Interviewer: The target is a bacterial ABC transporter.

Target sequence: MATENKGDLSMAPAFRCTGLIKSYPGFRLGPLDMELEPGVVLGFIGPNGSGKTTTMRCLSGLVRPDAGDVELCGRAVDHADPHWKADVAIVTHRQPFYENWSGARNLAFLAKFYPAWSADTAAALAQRFDLALGTRVRNLSRGNRAKLGIVAALAAGPRLLLLDEPTAGLDPVVRDDVLSVLFDLLESGDRTVFYSTHILSDIGRLADELAFLVDGQVVLRQPVDDLVENWRSITFRLSGEQPELTGAVYCERSGDDGRTISCDGDLTAAHLGELGAEHIRPTPMGIDEIAVHIMKGGYHVAADQG

Starting binder: MDRNREIKSMAYYLFDLWQYAIEQLQEAEERSDDGDGEDDEEIKALREIIRILPREMEKLLDRID

Here is the predicted structure of the unmutated complex.
Amino acid sequence: MATENKGDLSMAPAFRCTGLIKSYPGFRLGPLDMELEPGVVLGFIGPNGSGKTTTMRCLSGLVRPDAGDVELCGRAVDHADPHWKADVAIVTHRQPFYENWSGARNLAFLAKFYPAWSADTAAALAQRFDLALGTRVRNLSRGNRAKLGIVAALAAGPRLLLLDEPTAGLDPVVRDDVLSVLFDLLESGDRTVFYSTHILSDIGRLADELAFLVDGQVVLRQPVDDLVENWRSITFRLSGEQPELTGAVYCERSGDDGRTISCDGDLTAAHLGELGAEHIRPTPMGIDEIAVHIMKGGYHVAADQG
Amino acid sequence: MDRNREIKSMAYYLFDLWQYAIEQLQEAEERSDDGDGEDDEEIKALREIIRILPREMEKLLDRID
């Protein structure tokens, strides 16, 4: 039985990075320490330039990090022994298909590299998307290339699905079609997904957890339910300078004494009262507002009344 | 490791390189002012690599069982 503990790979995190660093002129990703458990859909949210694509490229083995380690499905990423690729599929907005081949030929070629490839899944999704698989990829619209990318990634049968801005640049109708298919397939809870986007409305229905990437650092990671349940916008009055408030991520001043903060619920009316705050009014926050305030952070002065 | 595993490993390595080249071509074409990049030596080289590698990978895979 000890030698049969190879099931450890199925129980290992779908990915784990430890001390991950990648530097470019003017930008540094990391150090990142992050892991994803099997069956979890993790939304990876950040503004453009925050390091989302760099993170995806390091996790997918396309880019070698400058420091740290990456494991996929319990195995170190190793370009000299690429067996880990069978367990992972990645979708990017670039859709790396050979343009001179039809969609069908591209899919047949990819199938040679994925032992868990499902022709039935490919056919069902192509039919659902109404894809002309006989058409050369160069003649497909951007929307149909994106749909083909989704077909390929899901048909590959991965243990881990990496989605790097999979709807970027698509018109709203095509984006809705892609998200609808993803939602239906992820609803079963059988798939592990790392979904990178700067479009929060796309991920809010899909994700179990959100991680926020700002300037190359993960500044917060929480279950979506905890964000919705615990986060508050708290409006109050306070004379004088506002002290540092542990747990507040967005602070706004209105007029002389008006204050509004965003926090994860550890800060209480009693706490603010001890600091001299008056007229304390907490209100729930929508997830879009929470994300914006986490990514902006800092101290702000309202242009209008508070 | 038997010969078939070595051939598959080589094909997987080329597959990784092929996908990387496609991404690099897309990035290079996005930076090009003329949009098609026919005079850019990097773009020409990437297009040739992308064209050639699938046939070599298929030839490798055909040599197993």

All structures and outcomes here are computed predictions, not laboratory measurements.

The first candidate changes the binder's Tyr13 to Asn, Phe15 to Leu, Gln26 to Trp and Leu61 to Phe. What happens?

Designer: Predicted affinity rises, and this becomes the baseline. On the binder's first helix, Trp26 gives up glutamine's hydrogen bond to the backbone of target Arg94 but spreads across the target's Arg94, Gln95 and Pro96 loop. Leu15 keeps target Phe109 and Phe113 while losing Leu110, and Asn13 stays peripheral. On the second helix, Phe61 meets target Lys112 and Phe113, as leucine did. Broader aromatic surfaces may help, though no single substitution can take the credit.

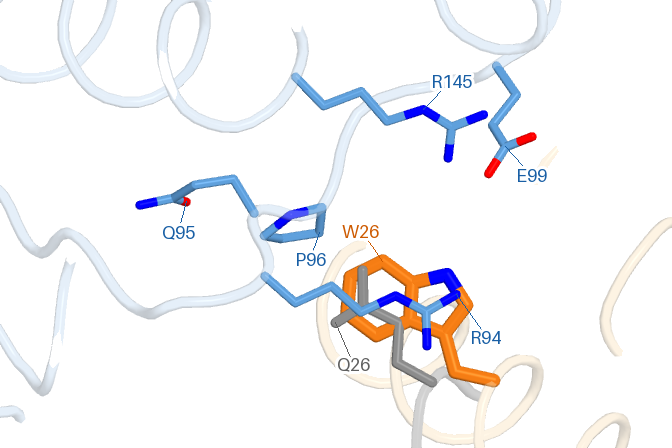
Gln26 to Trp beside target Arg94, Gln95 and Pro96, with the old side chain gray, the new one orange and target residues blue. Here and below, any dashes link polar atoms that lie close in one sampled model; some don't hold up in repeat predictions, and the text doesn't count them.

Interviewer: What about Asn13 to Gln, Pro54 to Leu, Glu58 to Gln and Phe61 to Val?

Designer: They are predicted to diminish binding, so the baseline stays. Gln13 hydrogen-bonds to the target backbone at His79 and Ala80, and Leu54 reaches target Tyr98. However, Gln58 loses the salt bridge to target Arg105, and Val61 offers target Lys112 and Phe113 a smaller side chain. Those costs may outweigh the gains.

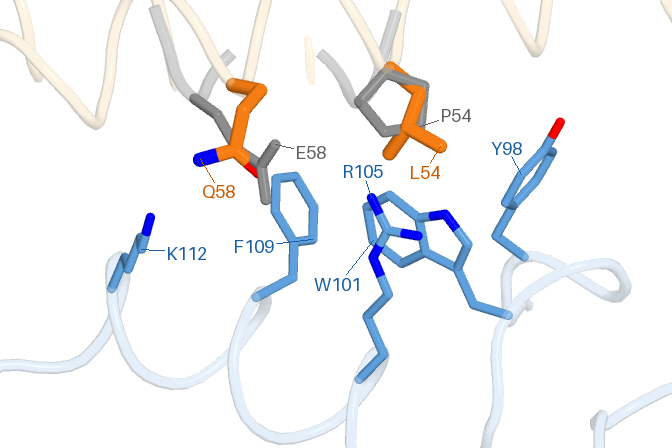
Pro54 to Leu and Glu58 to Gln near target Tyr98, Trp101, Arg105 and Phe109.

Interviewer: And Lys8 to Ser, Ser9 to Tyr, Gln19 to Leu and Arg51 to Asn?

Designer: Predicted affinity holds about level, and none is kept. Ser8, Tyr9 and Asn51 form hydrogen bonds to the target's His83, Ala80 backbone and Tyr98, respectively, while Leu19 stays against target Pro96. Binder Trp18 and Pro54 both lose target Phe109, perhaps cancelling any benefit.

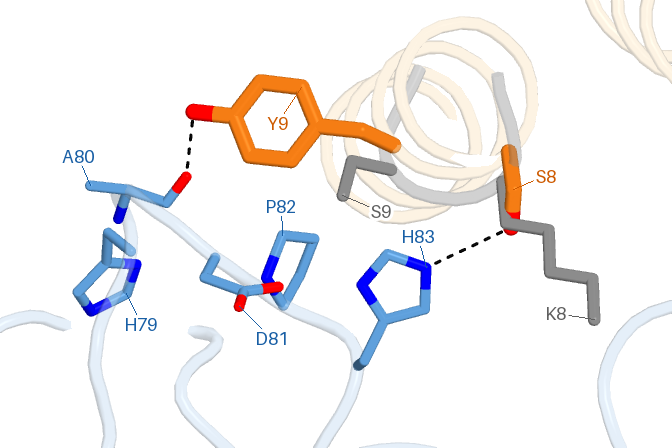
Ser9 to Tyr and Lys8 to Ser beside target Ala80 through His83.

Interviewer: What does Glu23 to Leu do alone?

Designer: It leaves predicted binding essentially unchanged and is not carried forward. Glu23 has no stable partner in this baseline, whereas leucine rests against target Arg94 and Pro96. Binder Trp26 meanwhile loses target Gln95 and Pro96, suggesting a trade along the same loop.

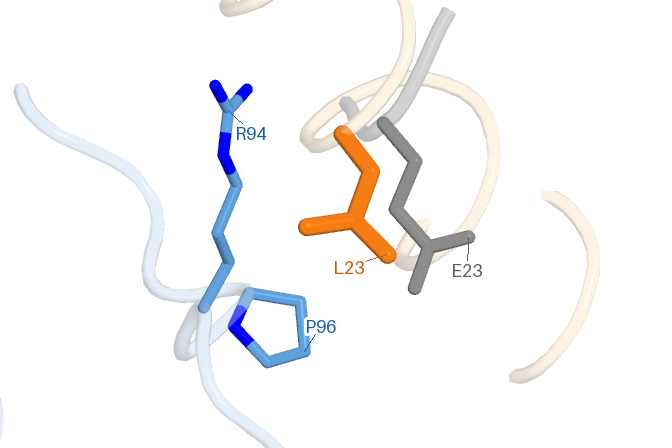
Glu23 to Leu with target Arg94 and Pro96.

Interviewer: How do Leu15 to Val, Trp18 to His and Trp26 to Asp fare?

Designer: This candidate is predicted to destabilize the complex severely and is dropped. The binder cannot be placed reliably, so its new contacts are unknown. In the baseline, these positions cover the target's Phe109 and Phe113 and its loop from Arg94 to Tyr98. Smaller or more polar side chains probably cover that largely hydrophobic surface poorly.

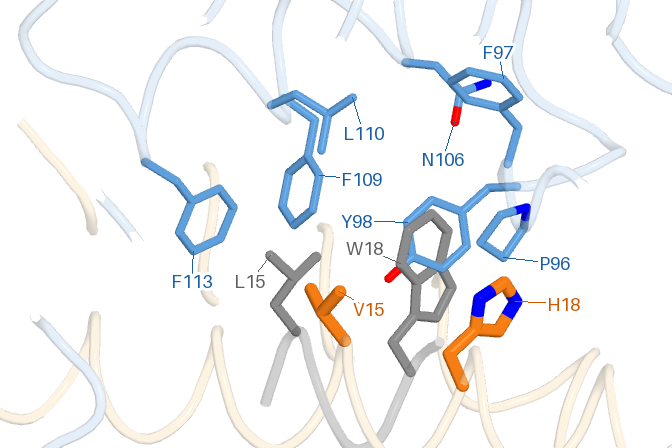
Trp18 to His and Leu15 to Val with target Phe97, Tyr98, Phe109 and Phe113.

Interviewer: What follows from reversing a charge, Glu58 to Lys?

Designer: Predicted affinity falls, so glutamate stays. It pairs with target Arg105 and touches Phe109, while lysine finds no lasting contact. Binder Trp18 also loses target Phe97. A positive charge may be repelled by target Arg105 and sit poorly beside the aromatic surface.

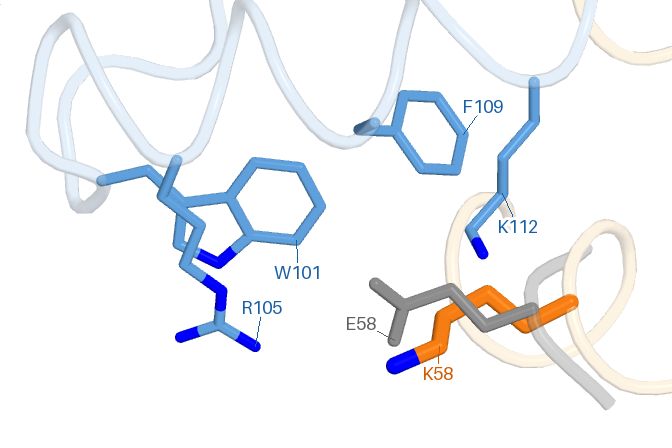
Glu58 to Lys near target Trp101, Arg105, Phe109 and Lys112.

Interviewer: And Arg51 to Ile?

Designer: The substitution is predicted to diminish binding and is set aside. Arginine only grazes target Tyr98, while isoleucine settles against it. That looks like a gain, so the contacts do not explain the result.

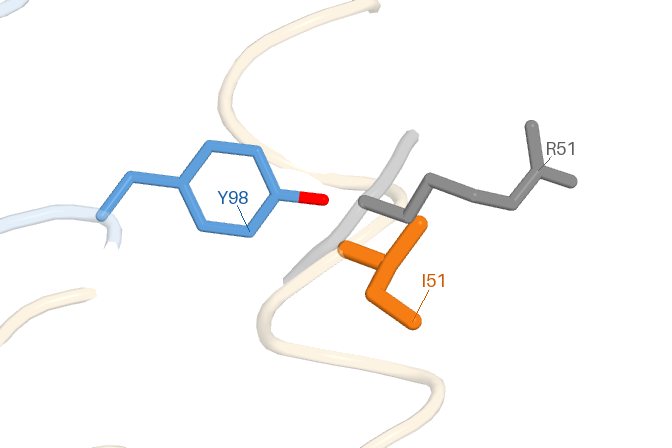
Arg51 to Ile beside target Tyr98.

Interviewer: What comes of Lys8 to Ala, Tyr12 to Leu, Pro54 to Asn and Phe61 to Arg?

Designer: Predicted affinity falls sharply, leaving the baseline in place, and no dependable bound arrangement emerges. Tyr12 had nestled among target Pro82, His83, Lys85 and Phe113, with a hydrogen bond to the Phe113 backbone that leucine's side chain cannot make. Position 8 had touched target His83. Asn54 and Arg61 put polar groups where the binder met target Trp101, Phe109 and Phe113. Any of these could contribute.

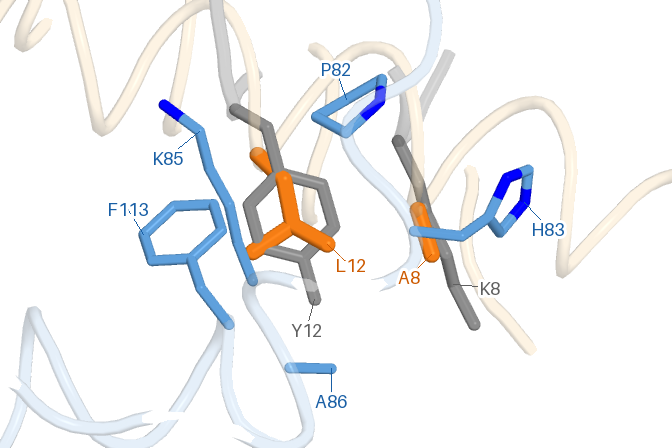
Tyr12 to Leu and Lys8 to Ala with target Pro82, His83, Lys85 and Phe113.

Interviewer: What about Pro54 to Leu by itself?

Designer: It is predicted to boost binding and joins the baseline. Leucine keeps proline's contacts with target Trp101 and Phe109 and adds Tyr98. Binder Glu58 gains target Trp101, although binder Trp18 loses target Phe109. The longer hydrophobic side chain probably fills this aromatic cluster better, and leucine generally suits a helix better than proline. The earlier setback involving Leu54 therefore seems to stem from the accompanying substitutions.

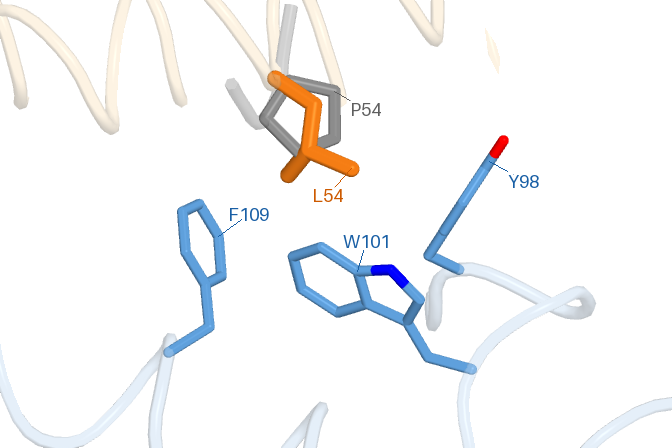
Pro54 to Leu among target Tyr98, Trp101 and Phe109.

Interviewer: How about Lys8 to Met, Ile22 to His and Glu58 to Leu?

Designer: Together they are predicted to stabilize the complex, and all three enter the baseline. Lys8 only brushed target His83, whereas Met8 lies against target Phe113. His22 retains target Pro96 and adds a hydrogen bond to the Phe97 backbone. Leu58 gives up the salt bridge to target Arg105 but keeps Trp101 and Phe109, whose rings should suit a nonpolar neighbor. Binder Glu23 and Glu29 also gain salt bridges to target Arg57 and Arg94. The credit cannot be divided, but the bridge at position 58 appears dispensable here.

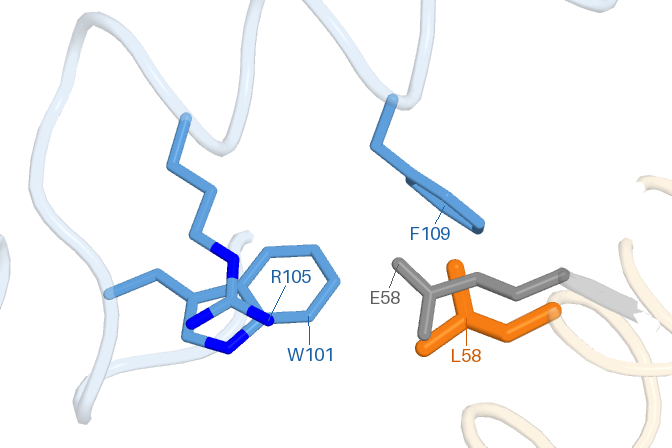
Glu58 to Leu beside target Trp101, Arg105 and Phe109.

Interviewer: What happens with Arg5 to Ser, Tyr12 to Leu, Met57 to Asn and Phe61 to Asp?

Designer: They are predicted to diminish binding greatly and are discarded. With the binder's placement uncertain, only the old contacts offer clues. Arg5 paired with target Asp81, Tyr12 spanned the target's Pro82 region and Phe113, and Met57 and Phe61 covered target Phe109. Both candidates that remove the rings at 12 and 61 fare badly, though neither isolates a cause.

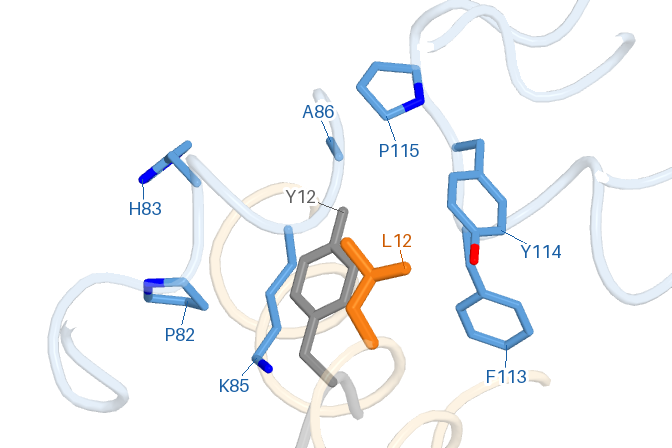
Tyr12 to Leu with target Pro82, His83, Lys85, Ala86 and Phe113.

Interviewer: And Arg5 to Glu, Ser9 to Thr, Trp18 to Tyr and Glu30 to Asp?

Designer: Predicted affinity hardly moves, so the baseline stands. Glu5 loses the salt bridge to target Asp81, Asp30 gains one to target Arg94, and Thr9 preserves serine's contacts. Tyr18 exchanges tryptophan's packing against target Phe97 and Tyr98 for hydrogen bonds to the Pro96 and Tyr98 backbone. These trades may balance.

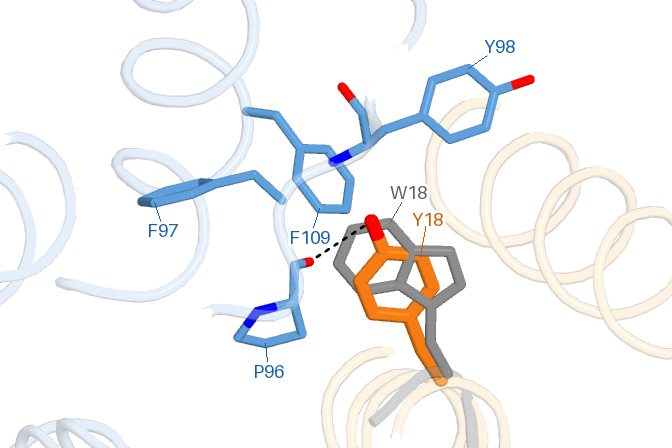
Trp18 to Tyr beside target Pro96, Phe97 and Tyr98.

Interviewer: Suppose Trp18 to Tyr comes with Arg5 to Gln and Gln19 to Thr?

Designer: The complex is predicted to be about as stable, and nothing is adopted. Tyr18 makes the same backbone bonds. Gln5 lacks the bridge to target Asp81, and the shorter Thr19 leaves target Leu62 and scarcely reaches Pro96. Binder Ser9 also loses its hydrogen bond to target His83. These contacts seem nonessential, at least alongside Tyr18.

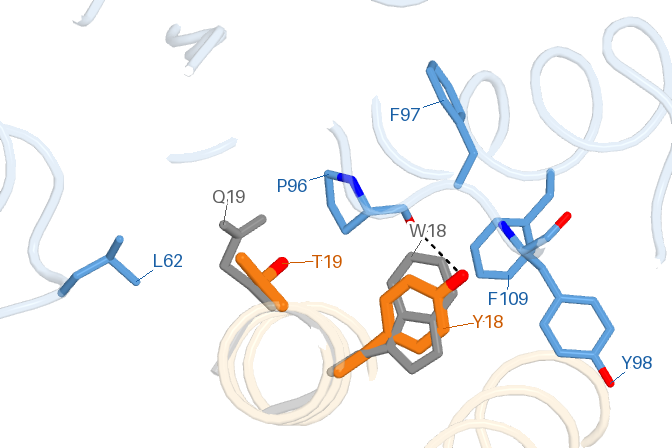
Trp18 to Tyr and Gln19 to Thr near target Leu62, Pro96 and Tyr98.

Interviewer: What does Glu23 to Leu do on the current baseline?

Designer: Predicted binding is again much the same, and glutamate remains. This time a salt bridge to target Arg57 is lost, leucine only skims Arg57 and Leu62, and binder Tyr20 picks up target Leu62. The bridge apparently adds little or is easily offset.

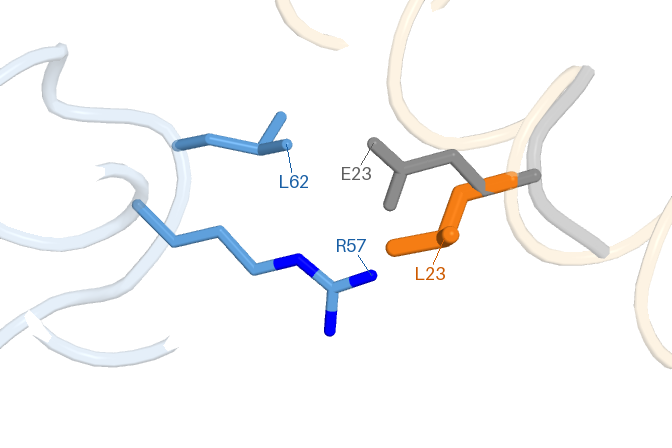
Glu23 to Leu near target Arg57 and Leu62.

Interviewer: And Trp18 to Tyr, Gln19 to Thr and Tyr20 to Ile?

Designer: There is no clear shift in predicted affinity, so the baseline is retained. Tyr18 again bonds to the target's loop backbone. Thr19 draws back from target Leu62 and Pro96, while the previously unengaged position 20 and binder Asp16 now meet target Leu62, possibly compensating.

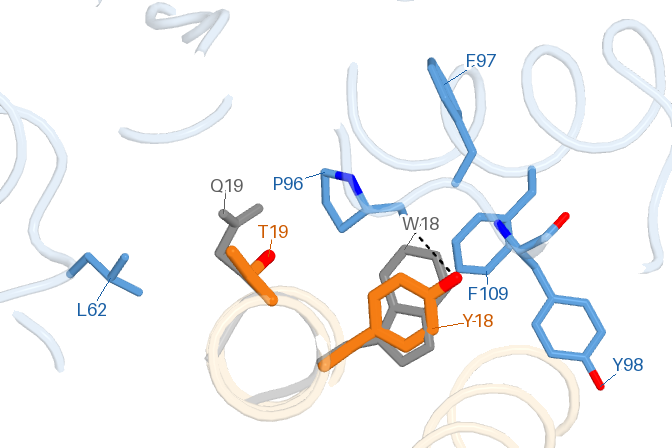
Trp18 to Tyr and Gln19 to Thr with target Leu62, Pro96, Phe97 and Tyr98.

Interviewer: Which design comes out best overall?

Designer: The current baseline, whose predicted affinity is far above the starting binder's and whose interface is modelled with confidence. It carries Lys8 to Met, Tyr13 to Asn, Phe15 to Leu, Ile22 to His, Gln26 to Trp, Pro54 to Leu, Glu58 to Leu and Leu61 to Phe.

Final binder: MDRNREIMSMAYNLLDLWQYAHEQLWEAEERSDDGDGEDDEEIKALREIIRILLREMLKLFDRID

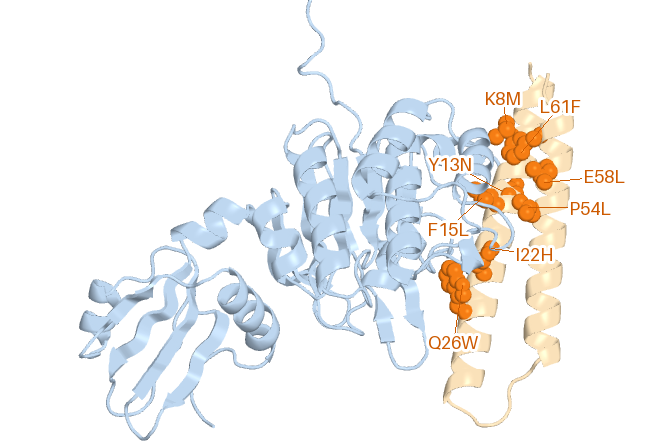
The final complex, with the target pale blue, the binder pale orange and side chains that differ from the start as orange spheres.

Interviewer: So what does this target want from a binder?

Designer: The predictions favor hydrophobic cover for the target's Tyr98, Trp101, Phe109 and Phe113. The binder supplies it through Met8 and Leu15 on the first helix and Ile50, Leu54, Met57, Leu58 and Phe61 on the second, with Leu54 the only gain shown in isolation.

They also favor rings along the first helix: Tyr12 between target Pro82 and Phe113, then Trp or Tyr at 18, His22 and Trp26 along the target's Arg94 to Tyr98 loop, whose backbone offers hydrogen bonds. Binder Asp16 pairs with target Lys85 but is never varied, while the salt bridges from binder positions 5 and 23 look negotiable.

The predictions argue against lysine at 58 and isoleucine at 51, and most strongly against shrinking or polarizing several of the binder's central hydrophobic and aromatic residues at once.